The starting design is an antibody Fv that lies against a mostly helical site on a hemerythrin-like domain-containing protein from unclassified Candidatus Epulonipiscium.

Target: MIKWQDSYKVGIDMVDEQHKVLFDIVIQTEHILNQYAYDKYDSIIELLQKLKEYTIFHFEQEEEIMIKANYNKFFEHKVLHTDFIEKLEELVGGVDIQTDDEVIKNILIFLIEWLTEHILKVDKNMAKKISDI

Starting design: VH: QVQLQESGPGLVKPSETLSLTCSISGVSFFSNYFSWIRQSPGKGLEWIGYIFIPGRTKYNPSLKSRLTISVDTSKNQFSLKITSVTAADTAVYYCASEDFVYLTGFDYWGQGTPVTVSS VL: EIVLTQSPATLSVSPGGRASLSCRASQSVRNSFSWYQQKPGQAPRLVIYGGSNLATDISPRFSGSRSGTDFNLTISRMQSGDFAVYFCQQSLNRLNTFGQGTKLEIK

Co-folded model of the target and the binder:
Amino acid sequence: MIKWQDSYKVGIDMVDEQHKVLFDIVIQTEHILNQYAYDKYDSIIELLQKLKEYTIFHFEQEEEIMIKANYNKFFEHKVLHTDFIEKLEELVGGVDIQTDDEVIKNILIFLIEWLTEHILKVDKNMAKKISDI
Amino acid sequence: QVQLQESGPGLVKPSETLSLTCSISGVSFFSNYFSWIRQSPGKGLEWIGYIFIPGRTKYNPSLKSRLTISVDTSKNQFSLKITSVTAADTAVYYCASEDFVYLTGFDYWGQGTPVTVSS
Amino acid sequence: EIVLTQSPATLSVSPGGRASLSCRASQSVRNSFSWYQQKPGQAPRLVIYGGSNLATDISPRFSGSRSGTDFNLTISRMQSGDFAVYFCQQSLNRLNTFGQGTKLEIK
């Protein structure tokens, strides 16, 4: 069961708010996946497209914060963002063509694991370094 | 507590531009669709368009060529411009919000601001 | 454009009675469908969303239902605060349209 936790907060209000939106999209997608509605995949595809669009926006916002703060690991952080966007586009593109419950379940596992690790290791370090200014 | 509040001139001359602003508080600016909706005297409701995040808008196709919706996230405001107005644009204008993820319908509305297009 | 046709234009109901309002979509909108209440001089207020989900702080005397492209709003045990104009709304593909309204008045 996927849940947002306050321990995921990194200490930058805008970033924390946007992280919660990303989790809420994944949680809602899992909720719809567990329904026995024959038309659920149209809703799931829509939510995954929303996730892709919101992730691009969110990463742009984080990158602007890093640039303004002259964050010394900005380029390393941006590479992680770029690689994730490329993977996300591949996964969402595959769902648009053909999908079933197992495909969606595997995507949700990947998304949650990546987002949680990125937030707790990379974004928290960024936020800590920036707040010491 | 969520609050939406419209502001702008109540009288606009034909052929000029109508400009309105909606101030937002108590709801996450980054997790909602924000719409402009108008109600003509004696008529029903007409959706004008929405903004979701900077650069992401959708407009009523019948009005699209005359519309701009924009956002200032630092002020928690979003705005509407309608160019080349006519008497048909006379209405009460509402701003409203809808949860982006859960699609709750327009669960929060401003009080509405009357706009008259007249010489 | 998806046209929503509400009927009747006006419905008279005695206090304590039951009201049933209809809205027909010109094509399928699935469950991307909401109902709003509007009293004179006020903004619309959400009553039902997603076809049948009760909005926050709305009495369970309100109920929404769907049969194909036909949607109904039912209000049981009518109270004085329920007499208002009601609008249906669809949001398929995020292109919103509204019905013309049904005035619910005291009989």

Numbering runs sequentially along each chain. Binder residues are marked heavy or light, and all others belong to the target. Heavy CDR-H1 reaches Met14, Glu17, Gln18, Tyr54 and Phe57, while CDR-H2 covers Glu53, Tyr54 and Phe57. CDR-H3 rests against Val21, Asp24, Ile25, Gln28 and Lys50, and light Arg30 pairs with Asp42. Every structure here is computer-generated, and every effect on binding is predicted from those models, not measured.

Problem: Heavy Arg56 forms a salt bridge with Glu53. Heavy Phe100 lies against Val21, Ile25 and Lys50, with a backbone hydrogen bond to Lys50. What do heavy R56Y and F100Q do together?

Solution: Predicted affinity falls sharply, and the model cannot place the variant reliably. Losing a charge pair and putting a polar amide on a greasy patch could both contribute.

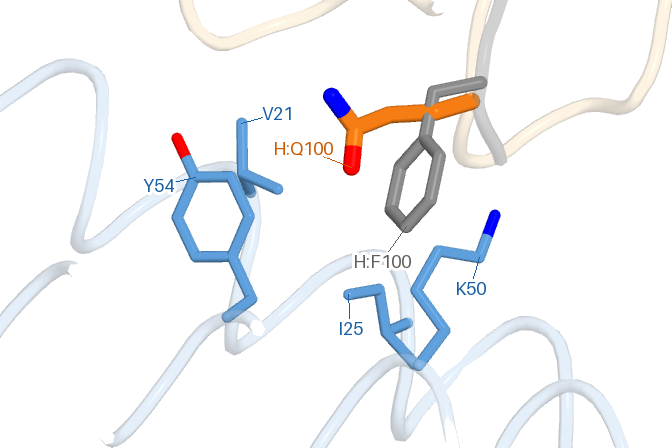
Heavy F100Q is shown near Val21, Ile25, Lys50 and Tyr54, with the old side chain gray, the new one orange and target residues blue. In every panel, a dashed line is a polar contact in that particular model; the text goes by what most predictions agree on, which may be fewer bonds.

Problem: Heavy Phe30 touches Met14, Gln18 and Phe57, and its backbone hydrogen-bonds to Tyr54. How does heavy F30T fare?

Solution: Predicted binding is about the same, so the edit is not kept. Threonine gives up Met14 and Gln18 but retains Phe57 and the backbone bond. Added packing and hydrogen bonding with Tyr54 may offset the lost ring.

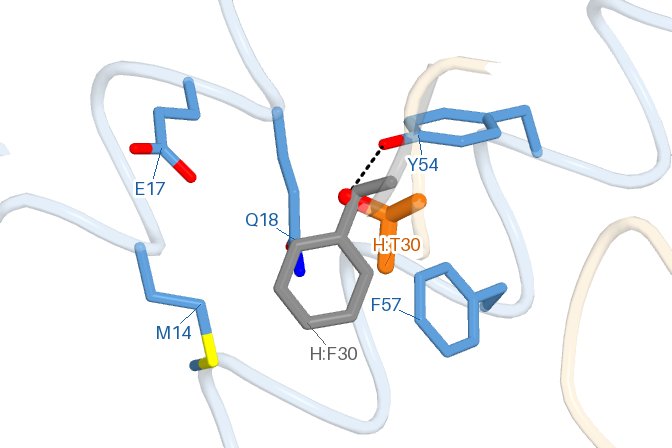
Heavy F30T is shown with Met14, Glu17, Gln18, Tyr54 and Phe57.

Problem: What if heavy F30L replaces that same ring, while light R30V replaces the arginine paired with Asp42?

Solution: The variant underperforms in silico. Leucine keeps Gln18, Phe57 and the backbone bond but misses Met14, and valine touches Asp39 with no salt bridge. Either loss could be responsible.

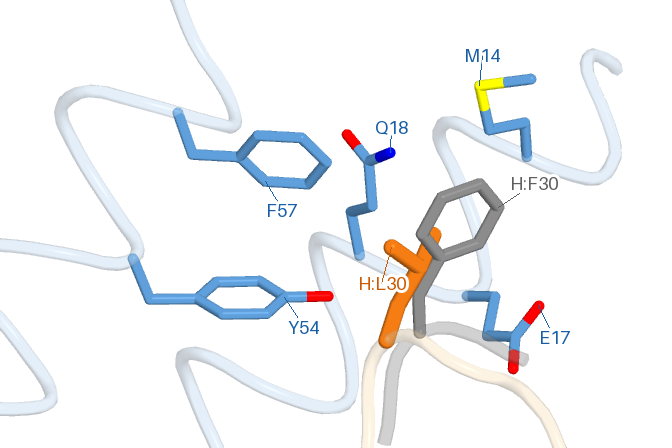
Heavy F30L appears beside Met14, Glu17, Gln18, Tyr54 and Phe57.

Problem: Heavy Pro54 rests on Phe57, and heavy Tyr102 on Gln28. What follows from heavy P54L with Y102R?

Solution: Predicted binding is far weaker, with no dependable pose. Removing proline may loosen CDR-H2, or flexible arginine may replace a flat ring poorly, but this round cannot separate the two.

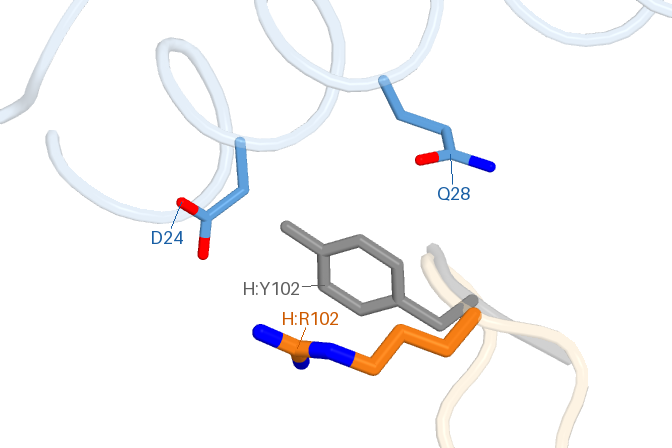
Heavy Y102R, laid onto the earlier design's pose, is shown with Asp24 and Gln28.

Problem: Heavy F30Y adds a hydroxyl to the ring that meets Met14, Gln18 and Phe57. Does it matter?

Solution: Predicted affinity rises, and this becomes the working design. Tyrosine makes the same contacts, including the backbone bond to Tyr54, so they do not explain the gain. Its hydroxyl may simply suit the partly polar surroundings.

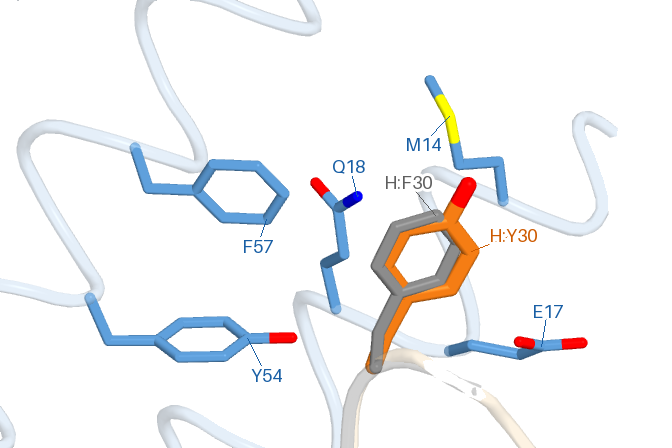
Heavy F30Y is drawn among Met14, Glu17, Gln18, Tyr54 and Phe57.

Problem: Heavy Tyr30 now lies against Met14, Gln18 and Phe57, and light Arg30 still pairs with Asp42. What do heavy Y30E and light R30S bring?

Solution: Predicted binding is weaker. Glutamate keeps the backbone bond but trades the ring's packing for contact with the like-charged Glu17. Serine touches Asp42 without a salt bridge. A new hydrogen bond from light Asn31 to Asp39 apparently cannot compensate.

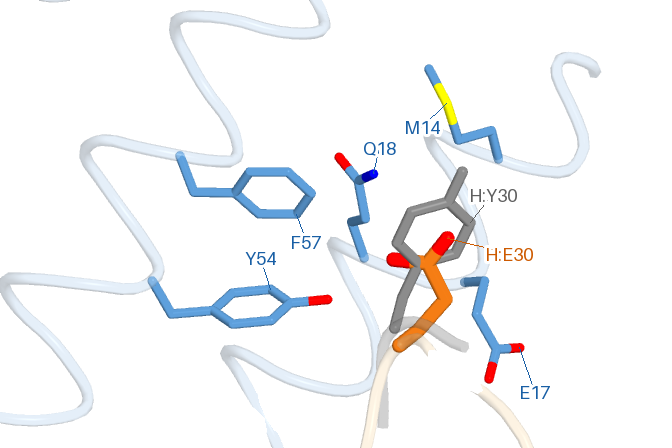
Heavy Y30E is shown with Met14, Glu17, Gln18, Tyr54 and Phe57.

Problem: Heavy Val101 sits against Asp24, Ile25 and Gln28. What happens when heavy V101F is combined with heavy Y30L, which replaces the ring by Met14, Gln18 and Phe57?

Solution: The pair underperforms badly in silico, and its placement is uncertain. Leucine at heavy 30 still allowed a pose earlier, so crowding by phenylalanine is a plausible, though untested, cause.

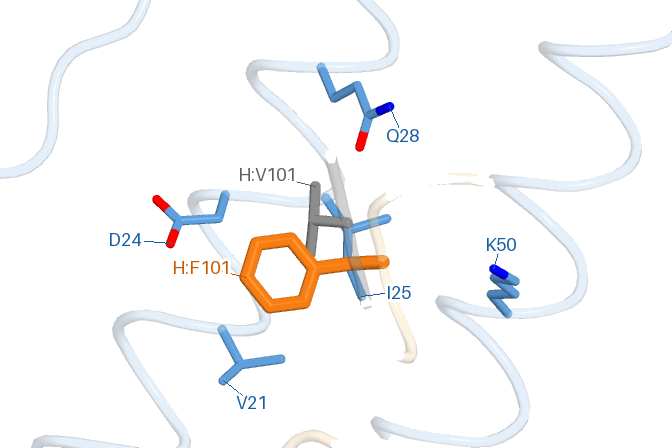
Heavy V101F appears with Val21, Asp24, Ile25, Gln28 and Lys50.

Problem: Heavy Phe52 leans on Tyr54. How does heavy F52M compare?

Solution: Predicted affinity falls. Methionine finds no lasting hold on the target, although heavy Pro54 gains contact with Phe57. A rigid ring probably fills this space better than a flexible chain.

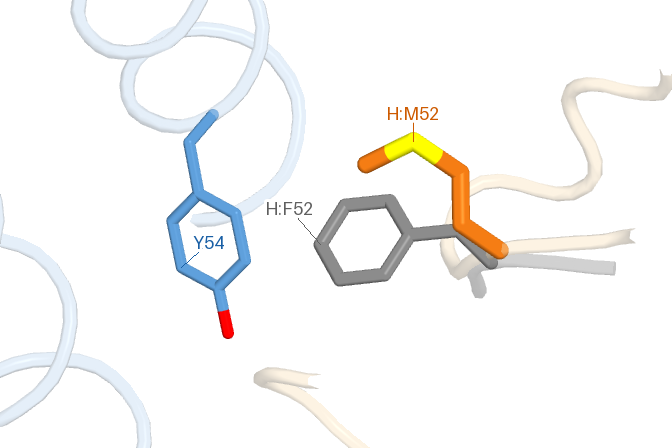
Heavy F52M is shown beside Tyr54.

Problem: Heavy Tyr30 covers Met14, Gln18 and Phe57, heavy Ser31 grazes Val21, and heavy Tyr102 now touches Asp24 and Gln28. What comes of heavy Y30T, S31P and Y102N?

Solution: Predicted affinity drops steeply, and no trustworthy pose emerges. Threonine was tolerated in place of phenylalanine at heavy 30, which points more toward proline distorting CDR-H1 or the loss of the heavy 102 ring.

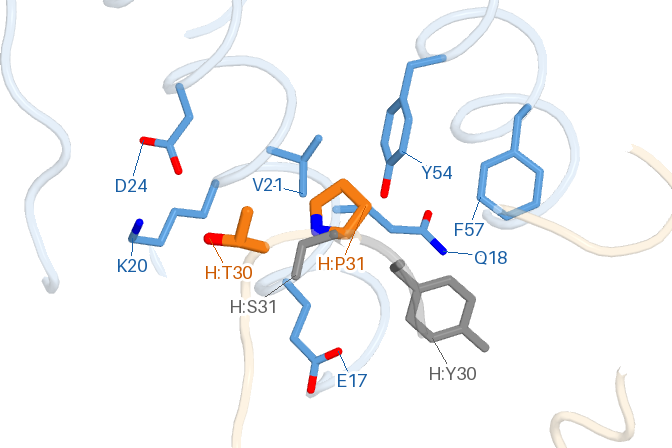
Heavy Y30T and S31P, laid onto the earlier design's pose, are shown with Glu17, Gln18, Lys20, Val21, Asp24, Tyr54 and Phe57.

Problem: Heavy Ser28 hydrogen-bonds to Glu17, heavy Ser31 brushes Val21, and heavy Phe52 meets Tyr54. What do heavy S28L, S31N and F52M do?

Solution: Predicted binding is much weaker, and the model settles on no clear arrangement. F52M alone cost less, so the serine edits probably add to the harm. A leucine side chain, for one, cannot hydrogen-bond to Glu17.

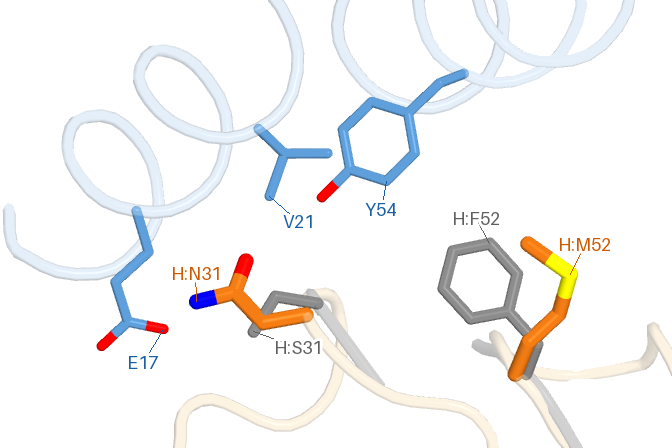
Heavy S31N and F52M, laid onto the earlier design's pose, appear with Glu17, Val21 and Tyr54.

Problem: Heavy Tyr102 lies across Asp24 and Gln28. What is the effect of heavy Y102L alone?

Solution: It underperforms by a wide margin in silico. Leucine loses Asp24 and only skims Gln28, suggesting that this polar surface suits tyrosine's broad ring and hydroxyl. Losing this tyrosine may also explain the earlier results with Y102R and Y102N.

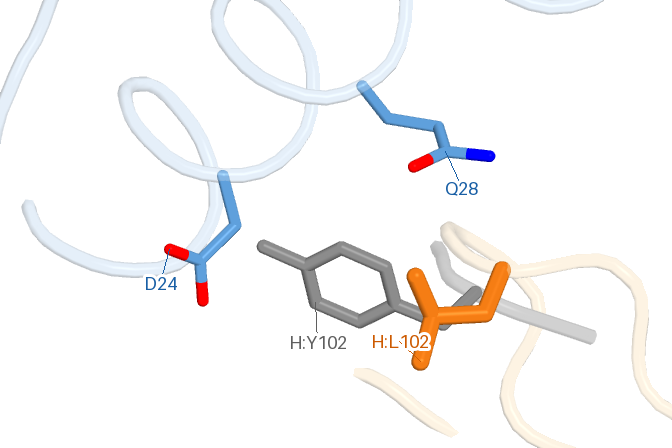
Heavy Y102L is drawn with Asp24 and Gln28.

Problem: Heavy Ile53 touches Phe57, while light Ser32 has no consistent target partner. How do heavy I53L and light S32R fare?

Solution: The variant outperforms the working design in silico and replaces it. Leucine reaches Tyr54 as well as Phe57, and the new arginine forms a salt bridge with Glu46. Light Arg30 now also pairs with Glu46 and hydrogen-bonds to Ser43. Broader packing and better charge matching may both help.

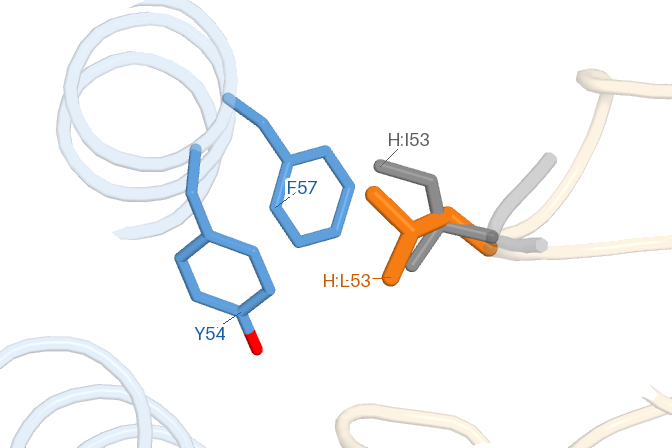
Heavy I53L is shown against Tyr54 and Phe57.

Problem: Heavy Tyr30 now spans Met14, Glu17, Gln18 and Phe57, heavy Phe100 contacts Lys50 and Tyr54, and light Arg30 engages Ser43 and Glu46. What about heavy Y30K, heavy F100A and light R30G?

Solution: Predicted affinity falls a long way, and the pose is unresolved. Stripping aromatic packing and a salt bridge together probably leaves too little to anchor the antibody.

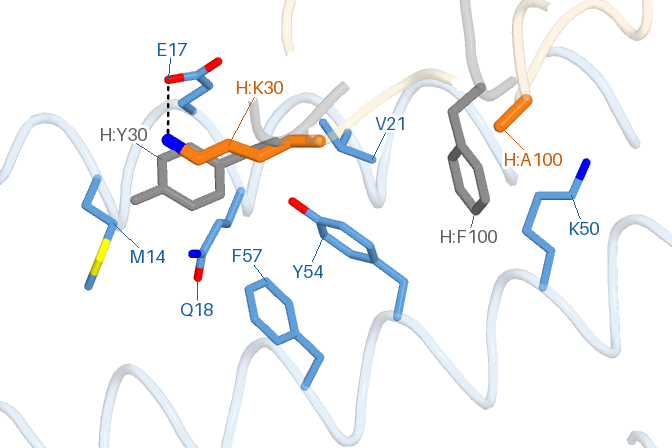
Heavy Y30K and F100A appear with Met14, Glu17, Gln18, Val21, Lys50, Tyr54 and Phe57.

Problem: Heavy Phe52 rests on Tyr54, while heavy Pro54 only just reaches Phe57 and heavy Leu103 grazes Lys50. What results from heavy F52Y, P54L and L103D?

Solution: Predicted binding is stronger, and all three edits enter the working design. Tyrosine touches and hydrogen-bonds to Glu53, leucine settles against Phe57, and aspartate forms a salt bridge with Lys50. Heavy Leu53 adds contact with Glu53, light Arg30 touches Asp42, and light framework Arg66 pairs with Asp39, though heavy Tyr102 loses Asp24. Each new side chain seems matched to its partner, but none can be credited alone. P54L is tolerated here, casting further suspicion on Y102R in their earlier pairing.

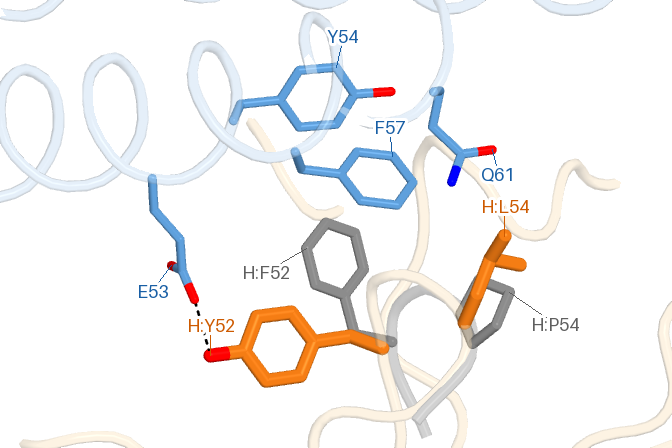
Heavy F52Y and P54L are shown with Glu53, Tyr54, Phe57 and Gln61.

Problem: Heavy Tyr30 covers Met14, Glu17, Gln18 and Phe57, and heavy Tyr52 hydrogen-bonds to Glu53. How do heavy Y30V and Y52L compare?

Solution: Predicted affinity falls, and the working design stands. Valine keeps Glu17, Phe57 and the backbone bond to Tyr54 but loses Met14 and Gln18. Leucine scarcely reaches Glu53. Reduced coverage and the missing hydrogen bond are both plausible causes.

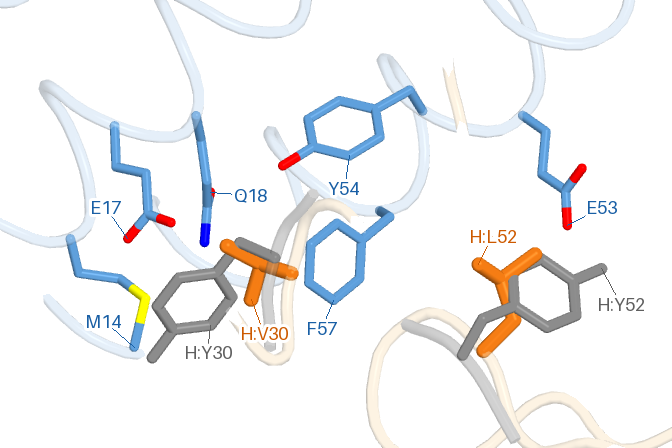
Heavy Y30V and Y52L are drawn with Met14, Glu17, Gln18, Glu53, Tyr54 and Phe57.

The best design overall carries heavy F30Y, F52Y, I53L, P54L and L103D with light S32R. It far outperforms the start in silico, and its interface is modelled with confidence.

Final design: VH: QVQLQESGPGLVKPSETLSLTCSISGVSFYSNYFSWIRQSPGKGLEWIGYIYLLGRTKYNPSLKSRLTISVDTSKNQFSLKITSVTAADTAVYYCASEDFVYDTGFDYWGQGTPVTVSS VL: EIVLTQSPATLSVSPGGRASLSCRASQSVRNRFSWYQQKPGQAPRLVIYGGSNLATDISPRFSGSRSGTDFNLTISRMQSGDFAVYFCQQSLNRLNTFGQGTKLEIK

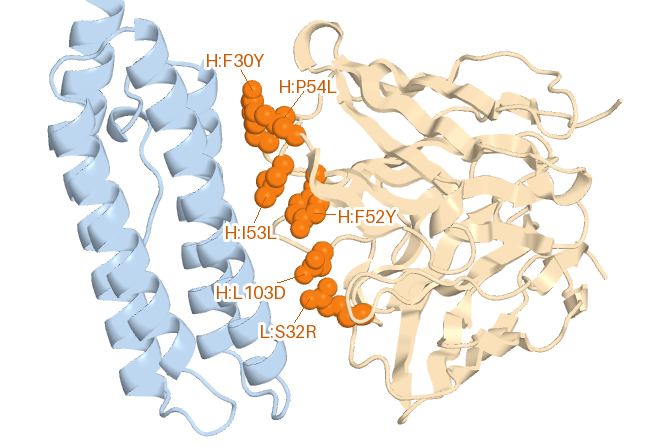
The whole final complex shows the target in pale blue, the binder in pale orange and the side chains that differ from the start as orange spheres.

The predictions favor hydrophobic cover over Tyr54 and Phe57, supplied by heavy Tyr30, Leu53, Leu54 and Phe100. Tyrosine does best at heavy 30, although threonine roughly matches phenylalanine there. The clearest requirement is heavy Tyr102 against Gln28, beside a compact heavy Val101.

Around this core, the predictions favor complementary polar groups: heavy Ser28 for Glu17, heavy Tyr52 and Arg56 for Glu53, heavy Asp103 for Lys50, and light Arg30, Arg32 and Arg66 for the acidic stretch of Asp39, Asp42 and Glu46. They disfavor replacing the rings at heavy 52 or 102 with nonaromatic side chains. On less certain evidence from combined edits, they also argue against removing heavy Phe100 or the salt-bridging arginines, enlarging heavy 101, or placing an acid beside Glu17.